Biochemist: A loop phenylalanine stands out at this site on Enterococcus faecium riboflavin kinase, offering a 64-residue minibinder both backbone hydrogen bonding and a surface to lean on.

The target is ILVLLDSGQVKEAAKLLGCTYEVEGVVVHGDARGRLLGFPTANVKVKSTVHLPKEGVYVSEIKIGETWYPAMGSIGHNDTFGEGRELTVELYILDFNQDIYGEHVAVRWNQFLRDQVKFSSVEELIEQLKEDEQATAEYFSQQ

The starting binder is MKKEKELSDNEALKLFASFMRAIKSFAKKNSKDPEDYKKLVEELEEKQKKSMKEEFEELAEEQQ

In silico complex, binder last:
Amino acid sequence: ILVLLDSGQVKEAAKLLGCTYEVEGVVVHGDARGRLLGFPTANVKVKSTVHLPKEGVYVSEIKIGETWYPAMGSIGHNDTFGEGRELTVELYILDFNQDIYGEHVAVRWNQFLRDQVKFSSVEELIEQLKEDEQATAEYFSQQ
Amino acid sequence: MKKEKELSDNEALKLFASFMRAIKSFAKKNSKDPEDYKKLVEELEEKQKKSMKEEFEELAEEQQ
Repeated sequence: ILVLLDSGQVKEAAKLLGCTYEVEGVVVHGDARGRLLGFPTANVKVKSTVHLPKEGVYVSEIKIGETWYPAMGSIGHNDTFGEGRELTVELYILDFNQDIYGEHVAVRWNQFLRDQVKFSSVEELIEQLKEDEQATAEYFSQQ
Repeated sequence: MKKEKELSDNEALKLFASFMRAIKSFAKKNSKDPEDYKKLVEELEEKQKKSMKEEFEELAEEQQ
């Protein structure tokens, strides 16, 4: 199962587990910009003992209180020194506009969409992230 | 050493989310049907592109 998670094959891992792979964490502030602009995404801090799936962008869900919300999940590195290797988990929750700082949450990793990339223009960023959002919405419309 | 301005995927997601939430909130309040909503979102995305480019450059510079 861990090999499947490490390759981003979360659907295959879920078949073996009998449920969608899920991690728990706490919503934190990622940086000062997030605090100043409100909280457009949820930065989720997980314990060091938690096994995260492969770095990439996923169709995800986040549990807040007793409710699961569709989300785009991104696992990447906070590359402060060019060699920094702290994994970061960011969730863009669809149709959601609440401050959940400090909440204990669970995150499901439903489907791998793509590897992480760096963007050299805003046009490139918009095109890719709109595709990701569309794929996420379509996934949950079929549930 | 100077590098091309690039933005990580996670920071790109934050930027995207910031702008898209505001755009979609406005469009939802000011549209009369799904087709009108879609057109208004596209119009607002274009109108906000300059602001997004400015923020993109600022964020990308901070990551360098």

Structural biologist: Every structure and binding outcome here is predicted, not measured. Swapped residues are the binder's, and the partners they touch are the target's.

Biochemist: Can I safely order F to W at position 16 with R to K at position 21?

Structural biologist: In helix 1, F16 touches L125, L129 and K130, while R21 hydrogen-bonds to backbone around P40 and F96. Yes, predicted binding improves, making this the baseline. W16 adds Y92, I126 and a hydrogen bond to E133; K21 retains P40. The larger ring with its NH donor may explain the gain, though neither swap is isolated.

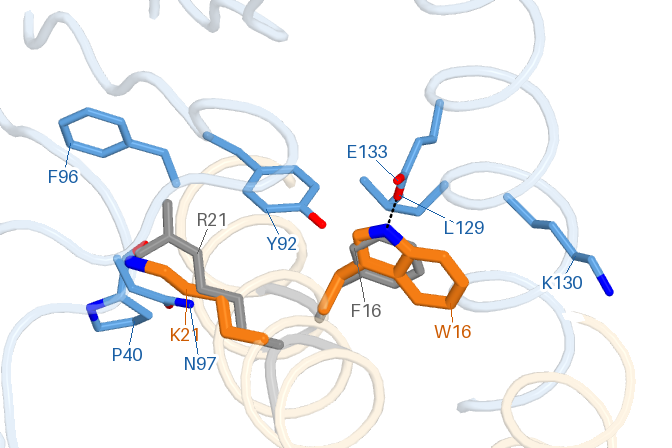
F to W at position 16 and R to K at position 21 (old gray, new orange), near target P40, Y92 and E133 (blue). Only one of the repeated predictions is pictured each time, with dashes for its possible hydrogen bonds; the text follows the consensus of the predictions, so the two can differ.

Biochemist: Is E to K at position 11 with A to N at position 17 affinity-enhancing or affinity-reducing?

Structural biologist: E11 has no steady partner; A17 nestles against P40 and Y92. Expected to be strongly reducing. No reliable pose emerges, but polar asparagine may fit that snug spot poorly.

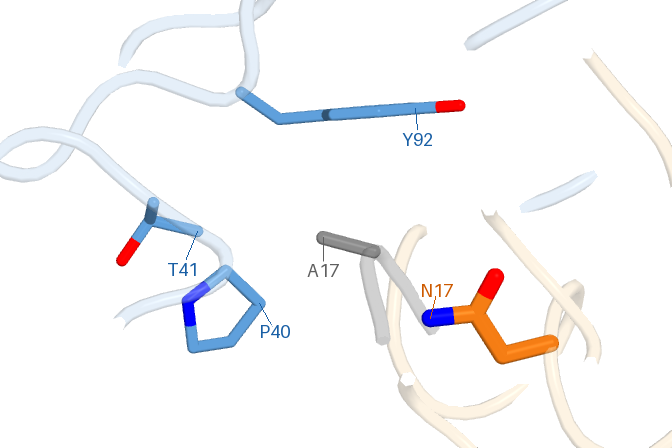
A to N at position 17, overlaid on the baseline pose near target P40 and Y92.

Biochemist: Does E to P at position 4 with K to R at position 14 make a weaker binder?

Structural biologist: Loop residue E4 has no steady partner; K14 salt-bridges E90. Not weaker, just about equivalent in prediction, so the baseline stands. R14 preserves the charge and bridge, and P4 stays unengaged.

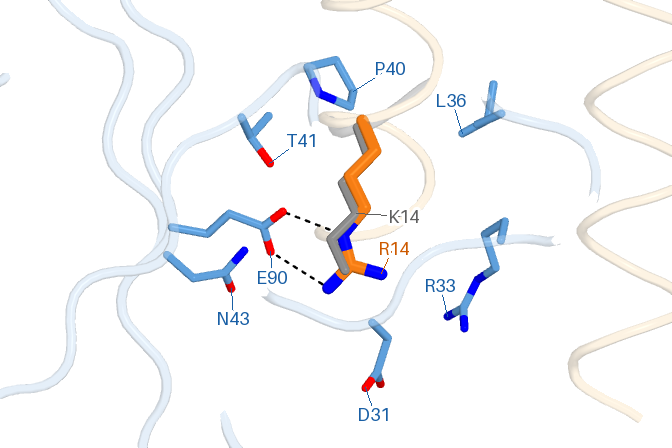
K to R at position 14, near target D31 and E90.

Biochemist: Does K to R at position 14 with Q to N at position 63 keep, gain or lose binding?

Structural biologist: K14 pairs with E90; Q63, ending helix 2, holds nothing steadily. This variant is predicted to gain binding and becomes the baseline. R14 bridges D31 and E90, and N63 hydrogen-bonds to R33. Since arginine brings no gain in the previous variant, N63 or the combination may be responsible.

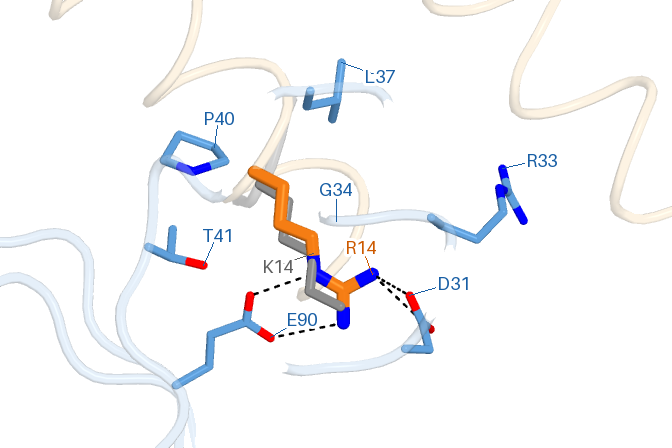
K to R at position 14, near target D31, R33 and E90.

Biochemist: Can I safely order L to I at position 7 with F to L at position 56?

Structural biologist: Loop residue L7 pairs backbones with F119; F56, in helix 2, covers F119 through V122 and L125. No, predicted binding drops sharply. I7 keeps the pairing, but L56 retains only V122, suggesting leucine cannot replace the broad ring.

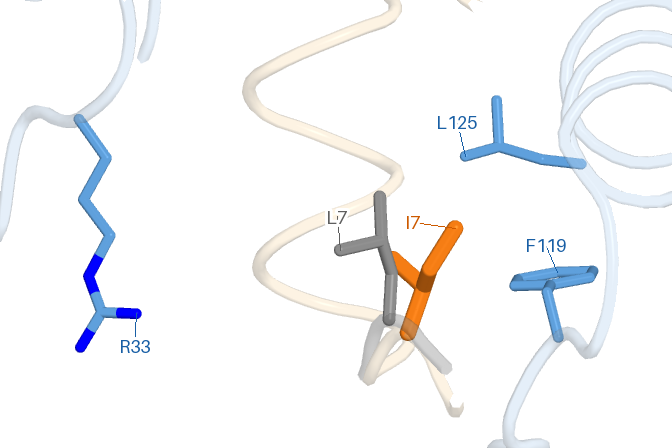
L to I at position 7, near target F119 and L125.

Biochemist: Is L to M at position 7 with K to E at position 53 enhancing or reducing?

Structural biologist: L7 bonds to F119's backbone; K53 rests on V122. Expected to reduce affinity. Both contacts survive, but E53 sits near target E123, so repulsion may contribute.

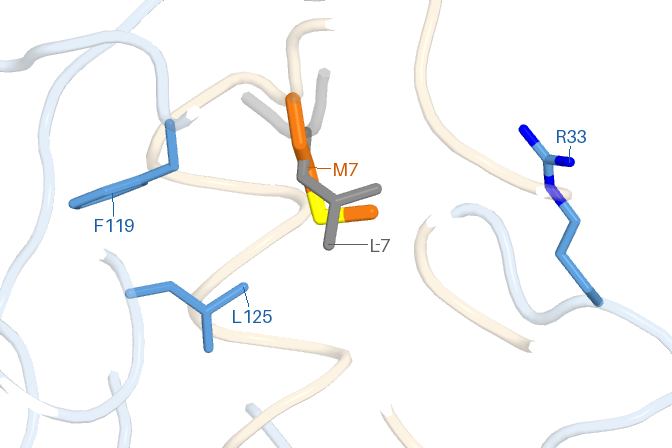
L to M at position 7, near target F119 and L125.

Biochemist: Does L to F at position 59 with E to D at position 62 weaken binding?

Structural biologist: L59 leans on R33, and E62 salt-bridges it. Yes, the prediction is weaker. F59 shifts to L36, the shorter D62 loses its bridge, and binder E11 and N63 also release R33, a plausible cause.

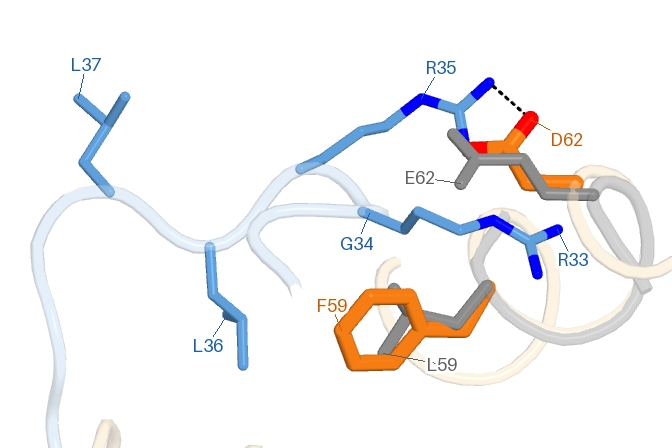
L to F at position 59 and E to D at position 62, near target R33 and L36.

Biochemist: Does E to M at position 45 with F to W at position 56 keep, gain or lose binding?

Structural biologist: E45, in helix 2, pairs with K130; F56 covers the F119 loop. Predicted to keep it, leaving the baseline unchanged. M45 touches K130, and W56 covers S120 through V122. A new bridge from binder E42 to K130 may compensate.

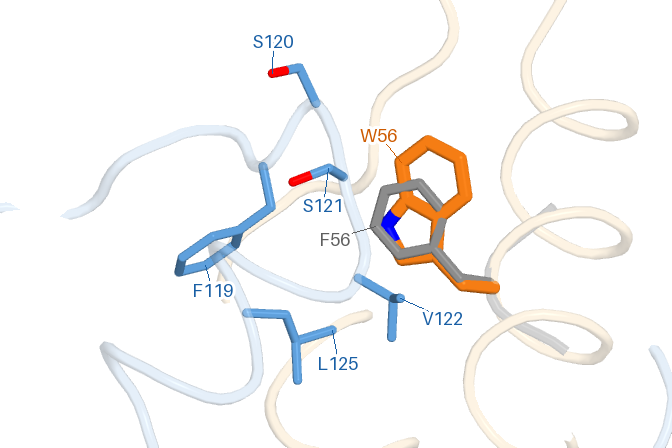
F to W at position 56, near target F119 and V122.

Biochemist: Can I safely order R to Y at position 14 with W to Y at position 16?

Structural biologist: R14 bridges D31 and E90; W16 lies between Y92 and the helix carrying L129. No, binding is expected to drop. Y14 trades its bridges for R33, G34 and P40, while Y16 keeps E133 but loses I126. Either loss could matter.

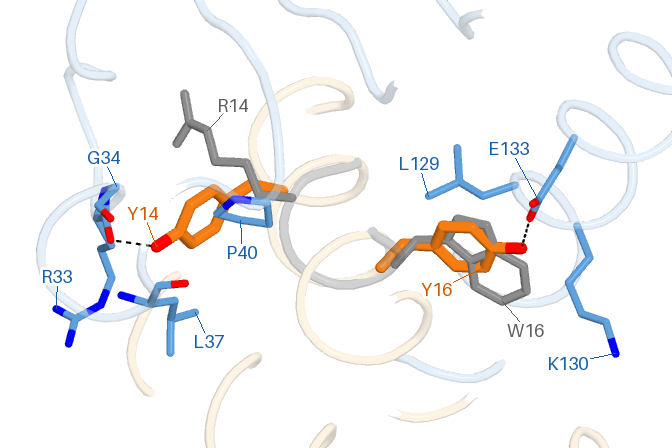
R to Y at position 14 and W to Y at position 16, near target R33 and E133.

Biochemist: Is L to A at position 7 with D to L at position 9 enhancing or reducing?

Structural biologist: L7 bonds to F119; D9, starting helix 1, bridges R114 and bonds to V117's backbone. Expected to reduce affinity greatly. The binder cannot be placed confidently, so blaming D9's lost polar contacts is only a guess.

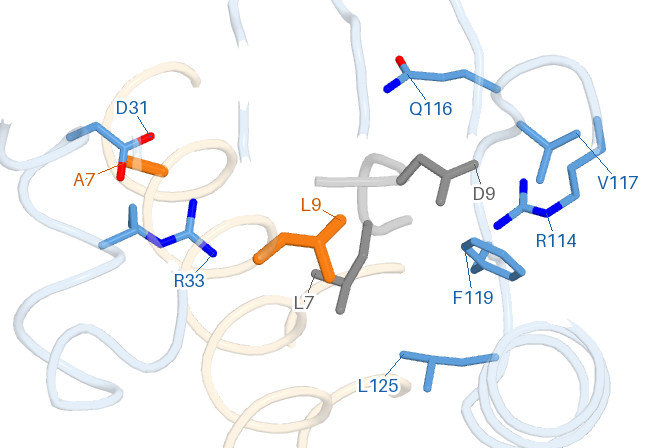
L to A at position 7 and D to L at position 9, overlaid on the baseline pose near target R114 and F119.

Biochemist: Does E to Q at position 6 with R to K at position 14 make a weaker binder?

Structural biologist: Loop residue E6 touches K118 and S120; R14 bridges D31 and E90. Predicted binding is about equivalent, so the baseline stays. Q6 hydrogen-bonds to S120 and K14 keeps E90, suggesting either positive side chain serves.

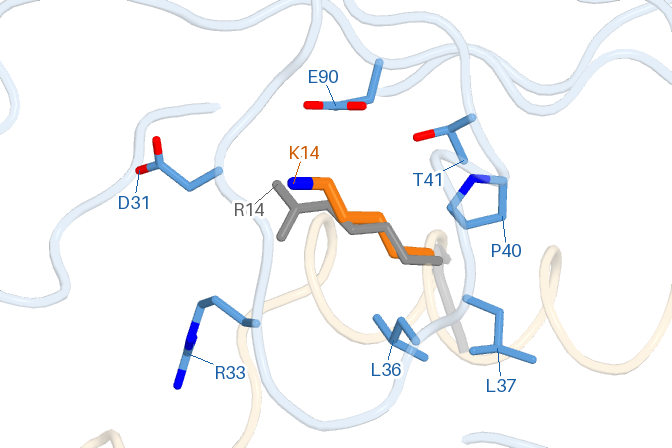
R to K at position 14, near target D31 and E90.

Biochemist: Does A to M at position 17 with E to T at position 62 keep, gain or lose binding?

Structural biologist: A17 meets P40 and Y92; E62 pairs with R33. A large loss is predicted. M17 keeps those neighbors, but binder W16 leaves Y92 and T62 misses R33. Crowding and lost charge may both contribute.

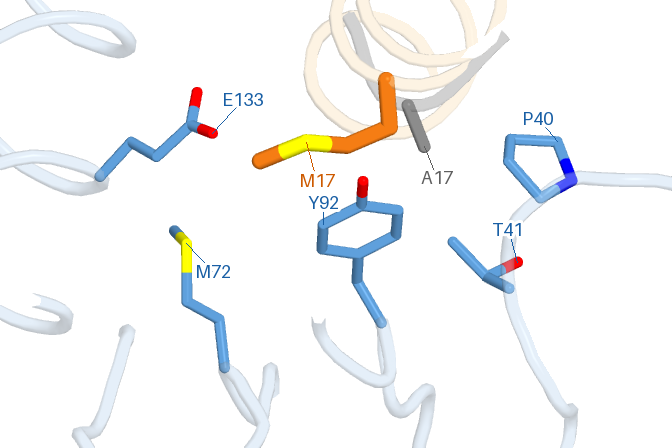
A to M at position 17, near target P40 and Y92.

Biochemist: Can I safely order N to A at position 10 with F to L at position 56?

Structural biologist: N10 hydrogen-bonds to S74, T88 and Q116; F56 covers the F119 loop and L125. No, predicted binding falls steeply. A10 cannot make those bonds and only grazes E90, while L56 reaches just S121 and V122. Both probably cost something.

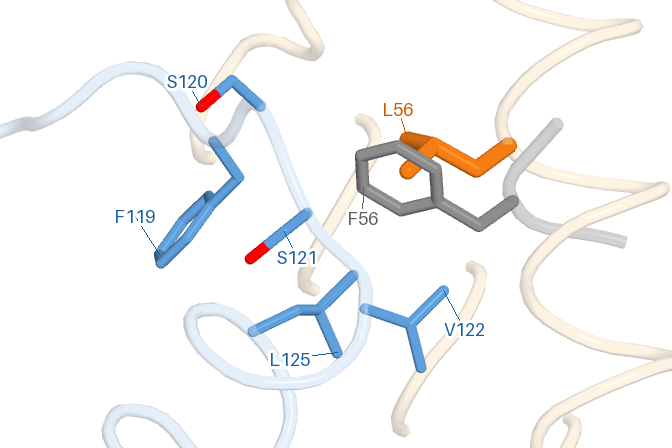
F to L at position 56, near target F119, V122 and L125.

Biochemist: Is D to W at position 9 with K to R at position 21 enhancing or reducing?

Structural biologist: D9 engages R114 and V117; K21 bonds to the P40 and F96 backbones. Expected to be neither, so the baseline holds. W9 keeps the V117 backbone pairing and reaches V57, M72 and L129, while R21 bonds to N97. The added packing may offset the lost salt bridge.

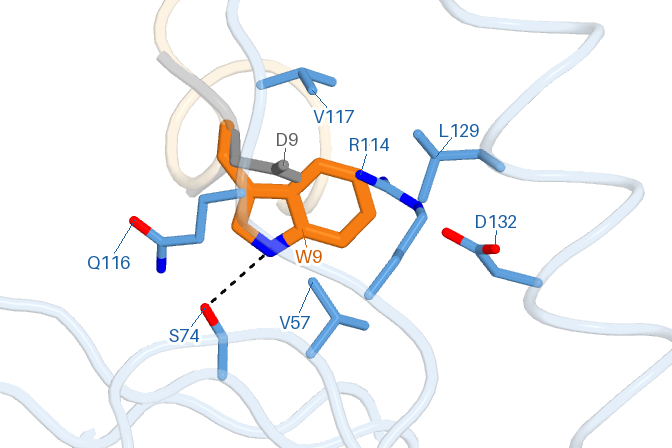
D to W at position 9, near target V57, R114 and V117.

Biochemist: Does A to F at position 17 with K to A at position 49 weaken binding?

Structural biologist: A17 meets P40 and Y92; K49, in helix 2, touches I126. Yes, it is predicted weaker. F17 meets M72 and Y92, apparently displacing binder W16 from Y92, while A49 loses I126. Either could be responsible.

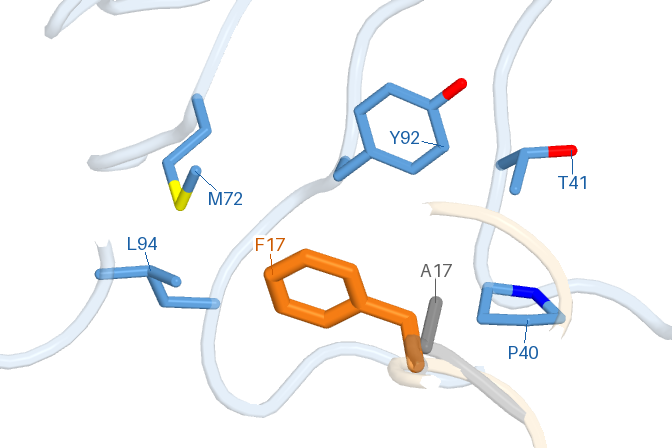
A to F at position 17, near target M72 and Y92.

Biochemist: Does L to F at position 15 with K to L at position 24 keep, gain or lose binding?

Structural biologist: In helix 1, L15 brushes L37 and L125, and K24 bridges D95 and E133. Expected to lose heavily. F15 settles against V122 and L125, but uncharged L24 forfeits the bridges, the likelier cause.

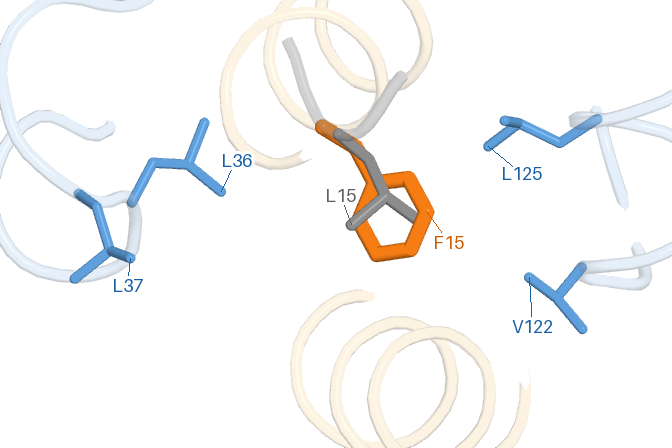
L to F at position 15, near target V122 and L125.

Biochemist: Can I safely order E to T at position 11 with E to D at position 62?

Structural biologist: In this baseline, both glutamates pair with R33. No, predicted binding drops. T11 loses contact and D62 hardly reaches, suggesting R33 needs both charge and length from its partners.

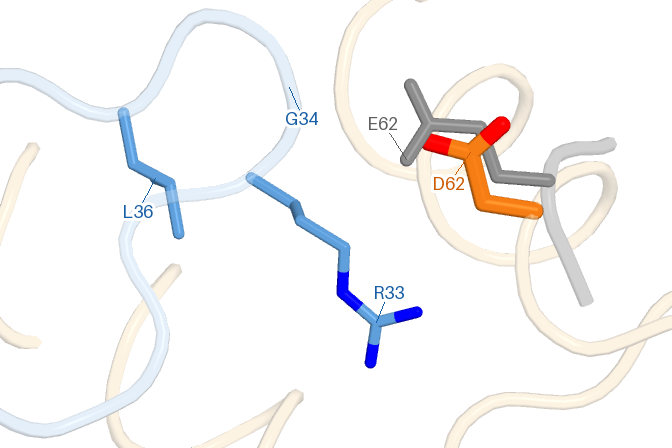
E to D at position 62, near target R33.

Biochemist: Is W to K at position 16 with L to D at position 59 enhancing or reducing?

Structural biologist: W16 lies against Y92, L125, I126 and L129; L59 holds R33. Expected to cut affinity severely. No dependable pose results; replacing hydrophobic packing with charges is a plausible reason.

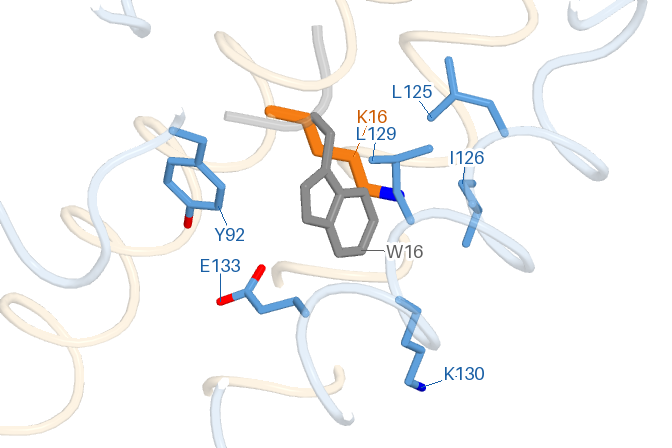
W to K at position 16, overlaid on the baseline pose near target Y92 and L129.

Biochemist: Which design comes out best?

Structural biologist: The baseline carrying W16, K21, R14 and N63, with a confidently modelled interface and better predicted binding than the start.

Its sequence is MKKEKELSDNEALRLWASFMKAIKSFAKKNSKDPEDYKKLVEELEEKQKKSMKEEFEELAEENQ

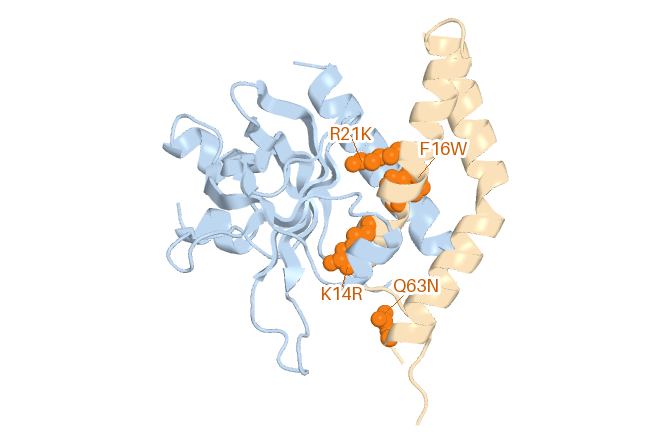
The final complex, target pale blue and binder pale orange, with changed side chains as orange spheres.

Biochemist: What does this target want from a binder?

Structural biologist: With swaps paired, individual roles remain inferences. The predictions favor large aromatics at binder positions 16 and 56, especially tryptophan at 16, and small alanine at 17 against target P40 and Y92. They favor positive side chains at 14 and 24, facing target E90, D95 and E133, and hydrogen-bonding asparagine at 10. Position 9 accepts aspartate or tryptophan, both pairing with target V117's backbone. Around target R33, they favor binder E11, L59, E62 and N63. They argue against enlarging position 17, leucine at 56, an acid at 53, and shortening or neutralizing the glutamates that reach R33.